Biochemist: We have a target and a nanobody (VHH) designed against it. The target, from Agrococcus, is an Activator of Hsp90 ATPase homologue 1/2-like C-terminal domain-containing protein, or possibly one domain of it.

Target sequence: MPEFENPPATVDVPGVRVTRIVAVDADRGTVWRCLTEPELLARWLGDIAAFPDGVVAGATGRFAWTGEVVLAARIRELEPGSRFVFDWAEGILSDKASTVEMTLRDVDGQTQVHLVESGFPLEGDDASKRESLRALAAGWTVELDELVDLAEHLESASS

Starting nanobody: QVQLQESGGGLVQAGGSLRLSCTASGRTSRIFAMGWFRQAPGKDREFVAAIILSIGITDNAGSVKGRFTISRDNAKNTVYLQMNSLKPEDTAVYYCAADNFHYGRMSDNPAYWGQGTQVTVSS

Folding the sequences together gives this model.
Amino acid sequence: MPEFENPPATVDVPGVRVTRIVAVDADRGTVWRCLTEPELLARWLGDIAAFPDGVVAGATGRFAWTGEVVLAARIRELEPGSRFVFDWAEGILSDKASTVEMTLRDVDGQTQVHLVESGFPLEGDDASKRESLRALAAGWTVELDELVDLAEHLESASS
Amino acid sequence: QVQLQESGGGLVQAGGSLRLSCTASGRTSRIFAMGWFRQAPGKDREFVAAIILSIGITDNAGSVKGRFTISRDNAKNTVYLQMNSLKPEDTAVYYCAADNFHYGRMSDNPAYWGQGTQVTVSS
Repeated sequence: MPEFENPPATVDVPGVRVTRIVAVDADRGTVWRCLTEPELLARWLGDIAAFPDGVVAGATGRFAWTGEVVLAARIRELEPGSRFVFDWAEGILSDKASTVEMTLRDVDGQTQVHLVESGFPLEGDDASKRESLRALAAGWTVELDELVDLAEHLESASS
Repeated sequence: QVQLQESGGGLVQAGGSLRLSCTASGRTSRIFAMGWFRQAPGKDREFVAAIILSIGITDNAGSVKGRFTISRDNAKNTVYLQMNSLKPEDTAVYYCAADNFHYGRMSDNPAYWGQGTQVTVSS
């Protein structure tokens, strides 16, 4: 039987935020590689991830998906092995960018990934905003499940 | 490398109903949303409806609200478009689409497309 199941992402409508917390049966270093090596990043978050000047604070880059969706990105904070924060926006970076924060912790022999996305623009009435946040949360639920699978696969291959 | 296969199109009188189906195959694990677009002759392709596969949230274009219902059967990797109260202006080629990312909804240029199925609504 499965040992655990990660809960889906949740929404905070007044705060205009999406949060997901997942437990990963892999070393924190393995998970960190999945967040910061562009080739690995492109296996769970987009089809292409490119940071021409490297994955360092202040660097700009992009994520791209099949169908020509492109999000421009800028790294705000990077604390090796523990915290990765970036802004991103469809097209070009603007004051309408949202912020993605990922924090890693060791918990009970596993790595916890705590993701928050916030600050993105929403249009419409309260019902439309709630639906948008739920759809964004569904997106992060899928993406972080892919991260968990990738990191655990890499970990088992190294043992 | 997702393949989409539509079925269920055809000719129907105004006021009638049709049900379209679309089955996804191949590498479907990253598919976030599936849905339908349509294109009438001489017009731009337009969004019709989409569903987020994991949670069942739907979005419909205003022109079809109350008349068209999108649904899913995840066990079969299939989505359905139930089209009721059909009008001649619903005549178009209907394309199934699938997207591996969208910012709050299915994108305007989804990653994967079917070949299309003709729906013709006669007066």

Where does the nanobody sit?

Structural biologist: Against a target helix carrying R134, A135, L136, A138, G139 and E146, and the neighboring strands bearing D47, W65, V69 and L71. All structures and outcomes here are computed, and none has been checked by experiment. I number each chain sequentially, without an antibody scheme.

The nanobody's CDR1 residue F32 and CDR2 residues I52, I55 and I57 lie along the helix. Its R30 forms a salt bridge with target D47. From CDR3, N100 hydrogen-bonds to D47, F101 covers W65, V69 and L71, and Y103 touches L136.

Biochemist: Each mutant is compared with the parent sequence, meaning the best design so far. What does Y103R do in the nanobody's CDR3?

Structural biologist: It is predicted to stabilize the complex greatly. The tyrosine rests on target L136, whereas the arginine lies against L71 and W88 and forms a salt bridge with E117. The nanobody's H102 also gains contact with W65. Arginine probably suits this spot because its long side chain can run along nonpolar residues and still deliver a charge to the glutamate. This mutant becomes the parent sequence.

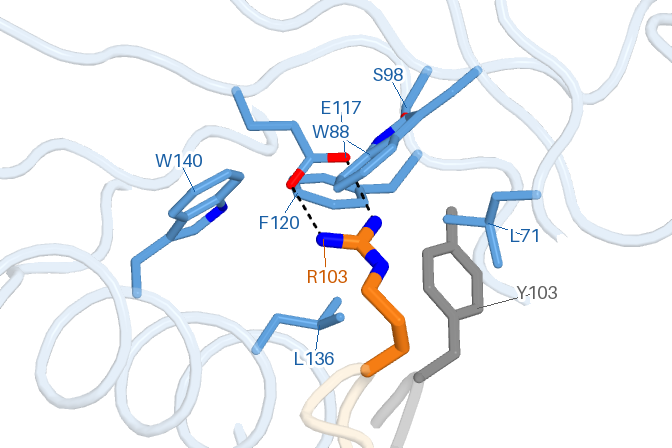
Y103R near target L71, W88, E117 and L136, with the old side chain gray, the new one orange and target residues blue. Dashes in these pictures mark polar contacts in a single prediction; the description keeps to bonds found in a majority of the models.

Biochemist: What about F32R in CDR1 together with R103K?

Structural biologist: The pair is predicted to be very harmful. No reliable binding pose emerges, so I can't describe new contacts. The mutant gives up both the ring lying on target A138 and G139 and the arginine reaching E117. Lysine keeps the positive charge, but with both changes made together we can't judge it separately. Neither is kept.

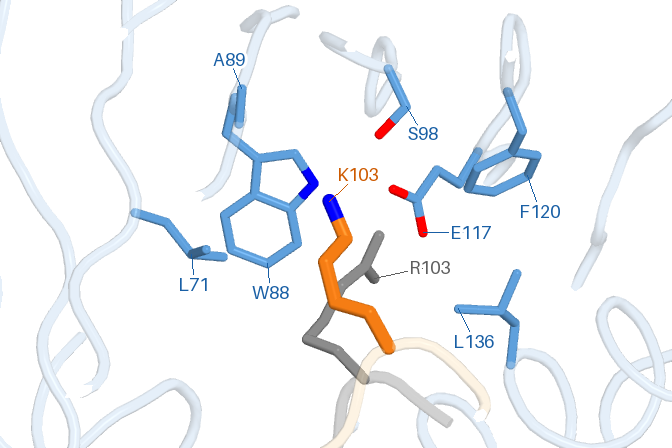
R103K with target L71, W88 and E117 nearby.

Biochemist: And F101N with H102F, both in CDR3?

Structural biologist: Together they are predicted to be helpful. N101 still touches target W65 and V69, though it lets go of L71. H102 contacts W65, G139 and E143, hydrogen-bonding to the last; F102 trades that bond for packing among L136, G139, W140 and E143. Elsewhere, the nanobody's R27 gains a salt bridge with E146, and R103 meets W65. Better nonpolar packing at 102 is a plausible explanation, but the credit belongs to the pair. Both enter the parent sequence.

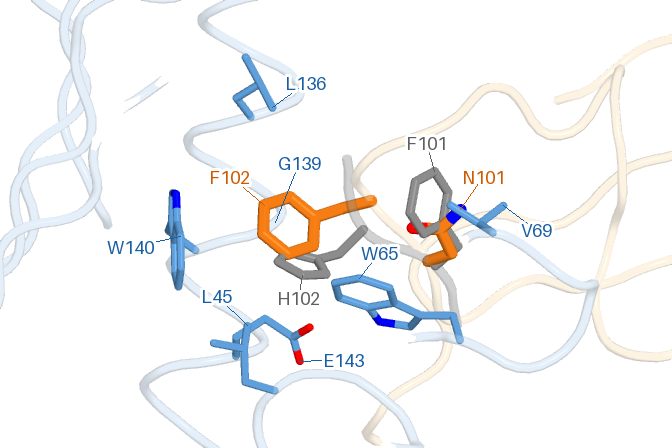
F101N and H102F among target W65, V69, L136, G139, W140 and E143.

Biochemist: How does S29Y fare in CDR1?

Structural biologist: It is predicted to destabilize the complex severely. The serine hydrogen-bonds to target E146, while the tyrosine only grazes V142 and E146. Although F102 picks up W65, the nanobody loses the R27 salt bridge, R30's contact with W44 and I57's with R134. The bulky ring may be unable to place its hydroxyl where serine does, and may shift the loop. S29 stays.

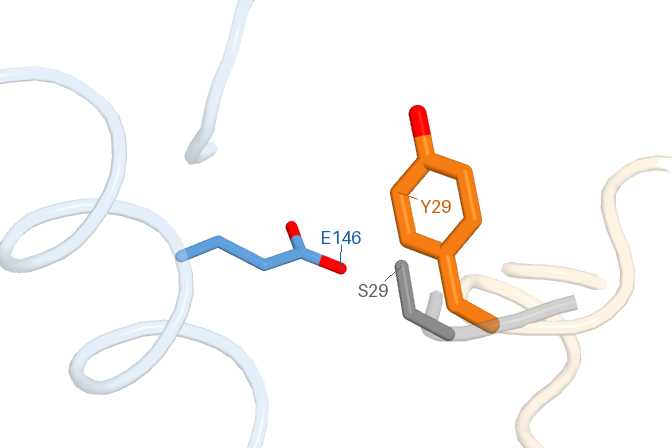
S29Y beside target E146.

Biochemist: What happens with P110E, late in CDR3?

Structural biologist: That change is predicted to be harmful. The proline just brushes target G67, and the glutamate finds no consistent partner, so contacts explain little. Proline's rigidity might help shape the loop, or an added negative charge might be unwelcome near this acidic target. The parent sequence keeps P110.

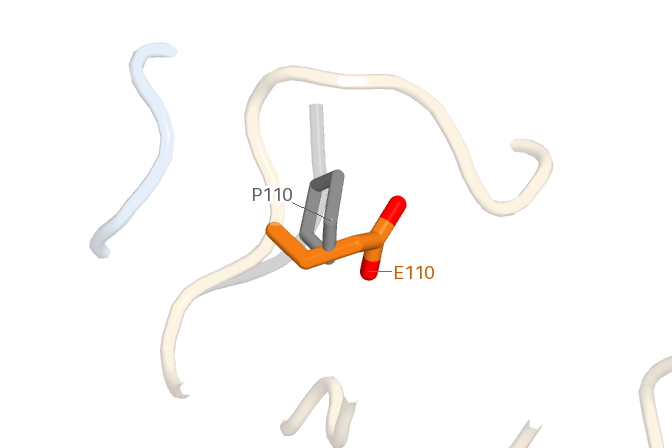
P110E, with no target residue close enough to be drawn.

Biochemist: Suppose we put the tyrosine back with R103Y.

Structural biologist: A large destabilization is predicted. The tyrosine sits against target L71, W88, E117 and L136, and hydrogen-bonds to W88, S98 and E117. But the arginine's salt bridge with E117 and its contact with W65 are gone, as is the bridge from nanobody R27 to E146. I infer that neutral hydrogen bonds are a poor substitute for charge pairing here. R103 is retained.

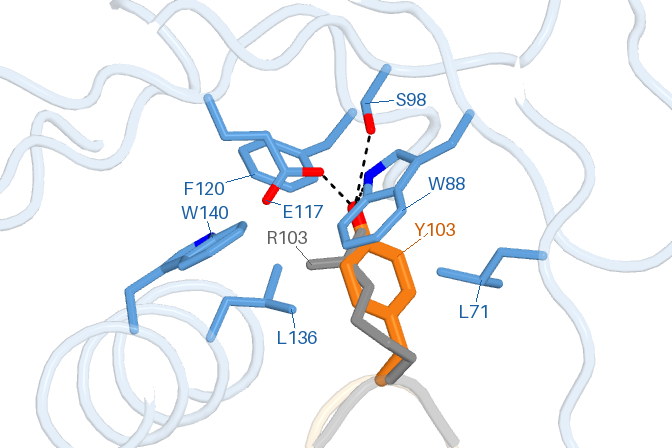
R103Y surrounded by target L71, W88, S98, E117 and L136.

Biochemist: What does I52L do in CDR2?

Structural biologist: It is predicted to destabilize the complex. Both isomers touch target A135, so the contacts don't account for the difference. Isoleucine branches closer to the backbone, which might fit the helix or support the loop better. I52 remains.

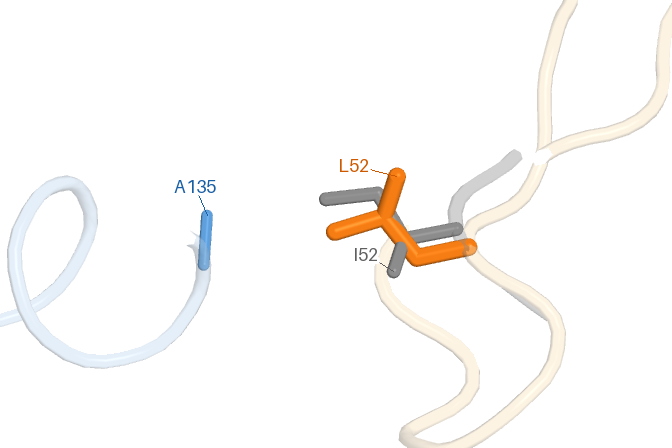
I52L next to target A135.

Biochemist: And I55K, in the same loop?

Structural biologist: The prediction is strongly harmful, and the mutant has no trustworthy placement on the target. The isoleucine nestles against target R134 and A138. Lysine would replace a compact nonpolar group with a flexible chain and bring a positive charge near R134, either of which could matter. It is dropped.

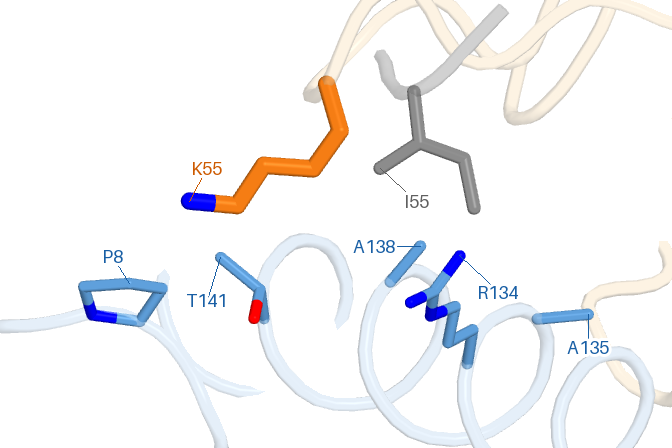
I55K near target R134, A135 and A138.

Biochemist: What about F32D on its own?

Structural biologist: It is predicted to destabilize the complex badly, leaving the pose uncertain. F32 covers target A138 and G139, whose tiny side chains leave a flat patch of helix that a ring can lie on. Aspartate would cover less of it and put a negative charge close to target E143. The parent sequence is unchanged.

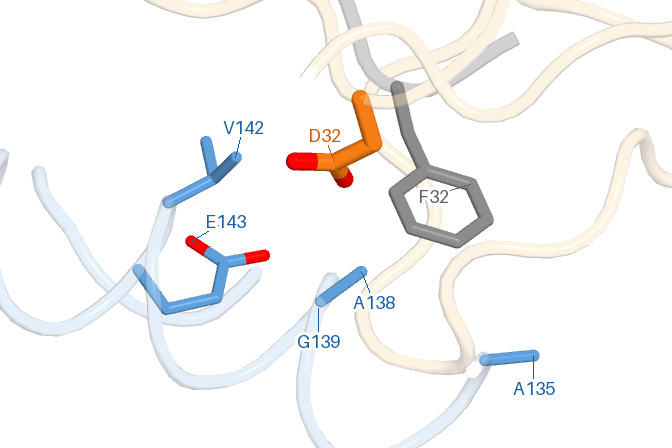
F32D facing target A138, G139, V142 and E143.

Biochemist: How does N101E turn out in CDR3?

Structural biologist: It is predicted to be very harmful. The glutamate touches target W65 and V69, just as the asparagine does, but the neighboring R103 loses W65 and L71, and R27 loses its bridge to E146. A charge against that nonpolar patch may disturb how CDR3 settles; phenylalanine and asparagine, the other residues seen here, are both neutral. N101 stays.

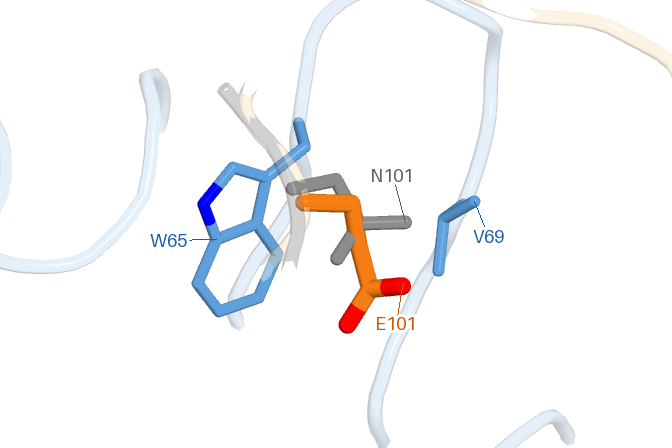
N101E against target W65 and V69.

Biochemist: What does G104N do, further along that loop?

Structural biologist: This change is predicted to stabilize the complex. The glycine has no lasting target contact, and the asparagine only skims V69 and E90. The clearer gains are in its neighbors: F102 reaches target W65, and R105 lies against E131 and forms a salt bridge with it. Replacing a flexible glycine may hold the loop in a more useful shape. N104 joins the parent sequence.

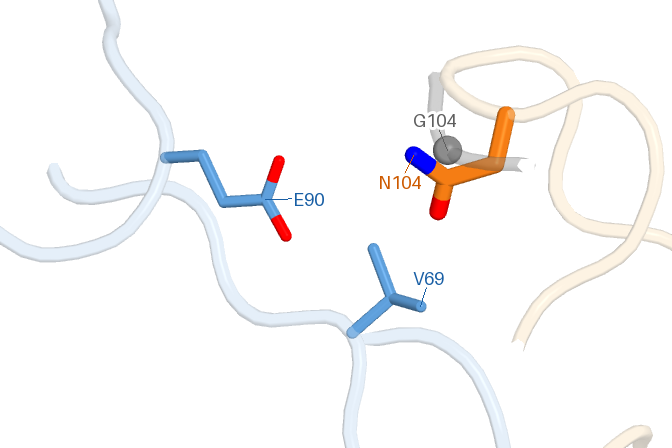
G104N near target V69 and E90.

Biochemist: And F32T in CDR1?

Structural biologist: Threonine is predicted to be severely harmful, with no convincing pose for the complex. Unlike aspartate it is uncharged, so charge alone can't explain the sensitivity of this position. The likelier common cause is losing the broad ring over target A138 and G139. F32 is kept.

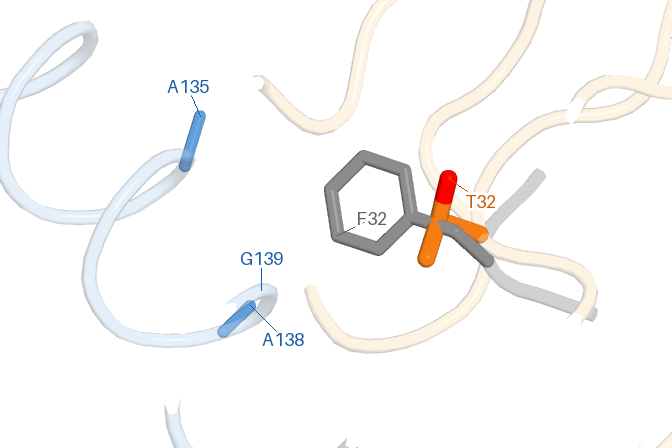
F32T opposite target A135, A138 and G139.

Biochemist: What is the outcome for I55M in CDR2?

Structural biologist: A marked destabilization is predicted. Methionine keeps the contact with target A138 but loses the one isoleucine makes with R134. Since both this and lysine fare poorly, the position seems to need isoleucine's compact, branched shape as well as its nonpolar character. We stay with I55.

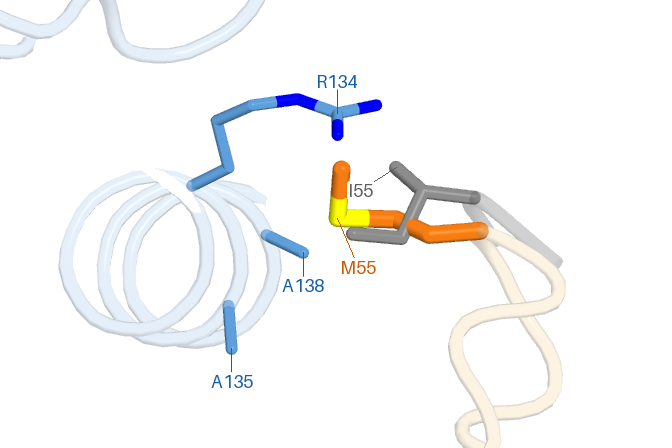
I55M alongside target R134, A135 and A138.

Biochemist: How about R103F?

Structural biologist: It is predicted to be very harmful. Phenylalanine touches target W65, L71 and W88, as arginine does, but can't form the salt bridge with E117. With the same packing partners in both, this comparison points fairly directly to the charge pair. The arginine stays.

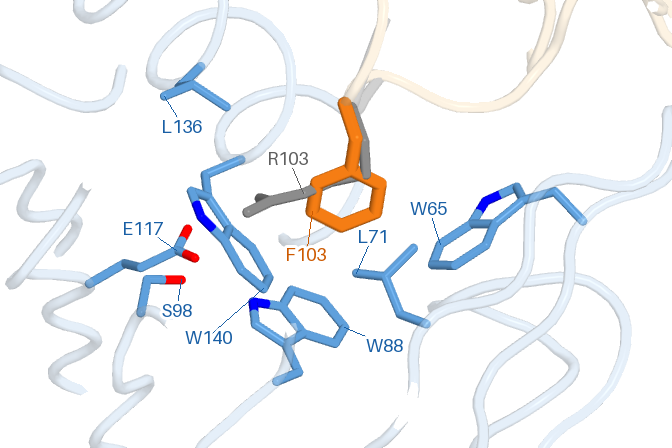
R103F among target W65, L71, W88 and E117.

Biochemist: What happens with S29V and R103T together?

Structural biologist: The combination is predicted to destabilize the complex greatly, and no dependable pose is found. Valine lacks the hydroxyl that S29 offers target E146, while threonine is short and uncharged, so it couldn't reproduce R103's bridge to E117. Either change or both could be responsible, and neither is carried forward.

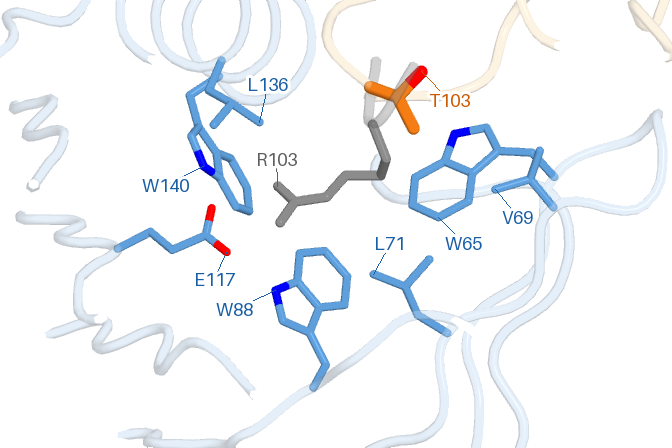
R103T, with the mutant laid onto the parent sequence's pose, near target W65, L71, W88 and E117.

Biochemist: And F102N in CDR3?

Structural biologist: The predicted effect is strongly harmful. Asparagine touches target W65, W88 and E143 and hydrogen-bonds to E143, but gives up the ring's contacts with L136, G139 and W140. The nanobody's F32 also shifts from A138 and G139 to V142 and E143, and R103 swaps W65 for L136. Histidine makes a hydrogen bond to E143 too, and both it and asparagine miss L136 and W140, suggesting that filling this nonpolar recess matters more. F102 remains.

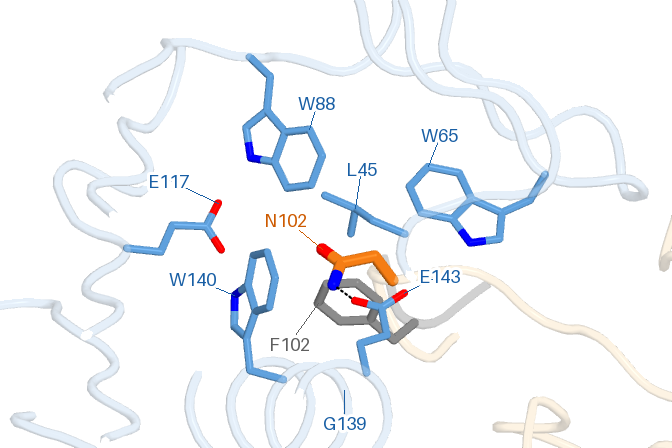
F102N near target W65, W88, G139, W140 and E143.

Biochemist: What does R103Y do now that the parent sequence has N104?

Structural biologist: Again it is predicted to destabilize the complex severely. This time the tyrosine contacts target L71, E90 and L136, losing W65, W88 and the bridge to E117. The nanobody's F102 gains W88 and its N109 hydrogen-bonds to E68, but R105 packs less well with E131. The tyrosine settles differently in each background and never appears to make up for the missing charge. R103 is kept.

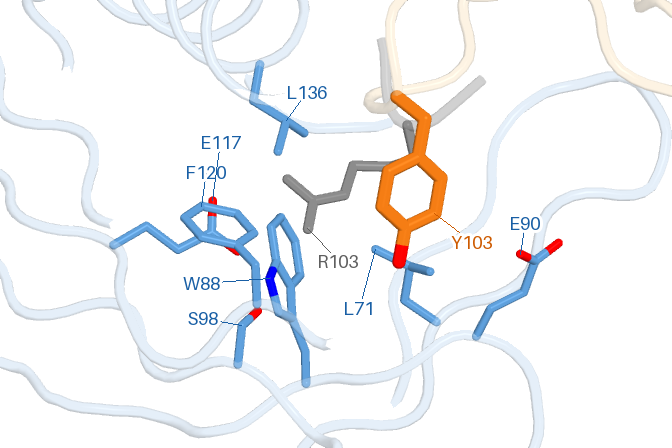
R103Y with target L71, W88, E90, E117 and L136 around it.

Biochemist: And R105L, also in CDR3?

Structural biologist: Leucine is predicted to be very harmful, and the nanobody can't be placed with any certainty. The arginine lies against target E131 and pairs with its charge, which a nonpolar leucine cannot do. That suggests the salt bridge matters, though the arginine could also support the loop. R105 stays.

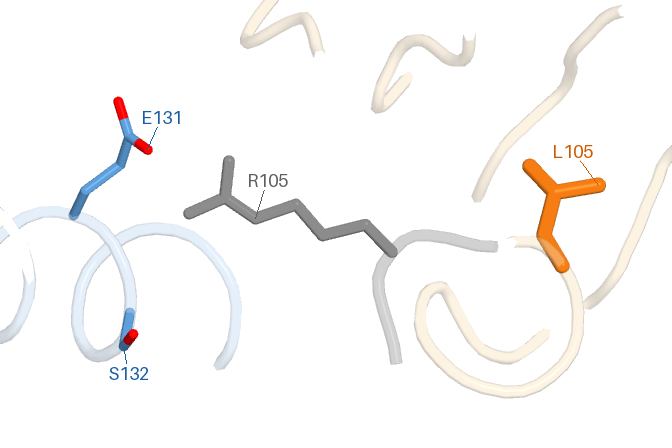
R105L, with the mutant laid onto the parent sequence's pose, beside target E131 and S132.

Biochemist: Which design comes out best overall?

Structural biologist: The one carrying F101N, H102F, Y103R and G104N, all in CDR3. It is predicted to form a much more stable complex than the starting nanobody, and its interface is modelled with confidence.

Final nanobody: QVQLQESGGGLVQAGGSLRLSCTASGRTSRIFAMGWFRQAPGKDREFVAAIILSIGITDNAGSVKGRFTISRDNAKNTVYLQMNSLKPEDTAVYYCAADNNFRNRMSDNPAYWGQGTQVTVSS

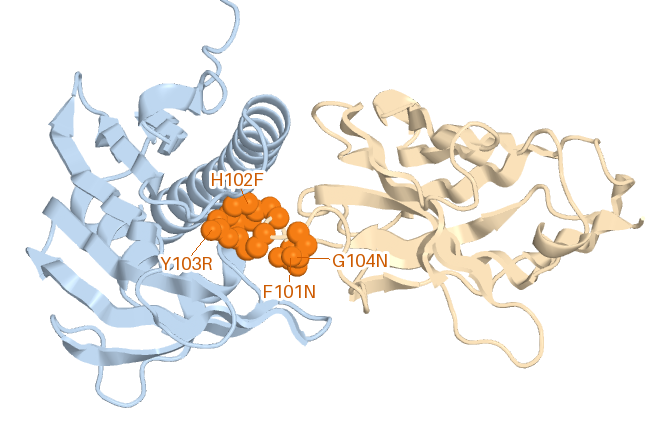
The whole final complex, with the target pale blue, the nanobody pale orange and the side chains that differ from the start as orange spheres.

Biochemist: So what does this target want from a binder?

Structural biologist: The predictions favor close nonpolar packing along the helix, combined with partners for the target's acidic residues. On the nanobody, that means an aromatic ring at 32 over target A138 and G139, isoleucines at 52 and 55 against A135, R134 and A138, and phenylalanine at 102 reaching L136 and W140. They favor arginine at 103, running past W65, L71 and W88 to E117, and arginine at 105 for E131. S29 supplies a hydrogen bond to E146, and R30 pairs with D47 in the models, though no mutant tests it. A neutral residue at 101, asparagine at 104 and proline at 110 are also favored, the last two perhaps for loop shape.

They argue against acidic side chains at 32, 101 and 110, a bulky ring at 29, long flexible chains at 55, and small polar residues in place of the rings at 32 and 102. They also disfavor uncharged replacements for R103 or R105, even when the substitute at 103 packs well or adds hydrogen bonds.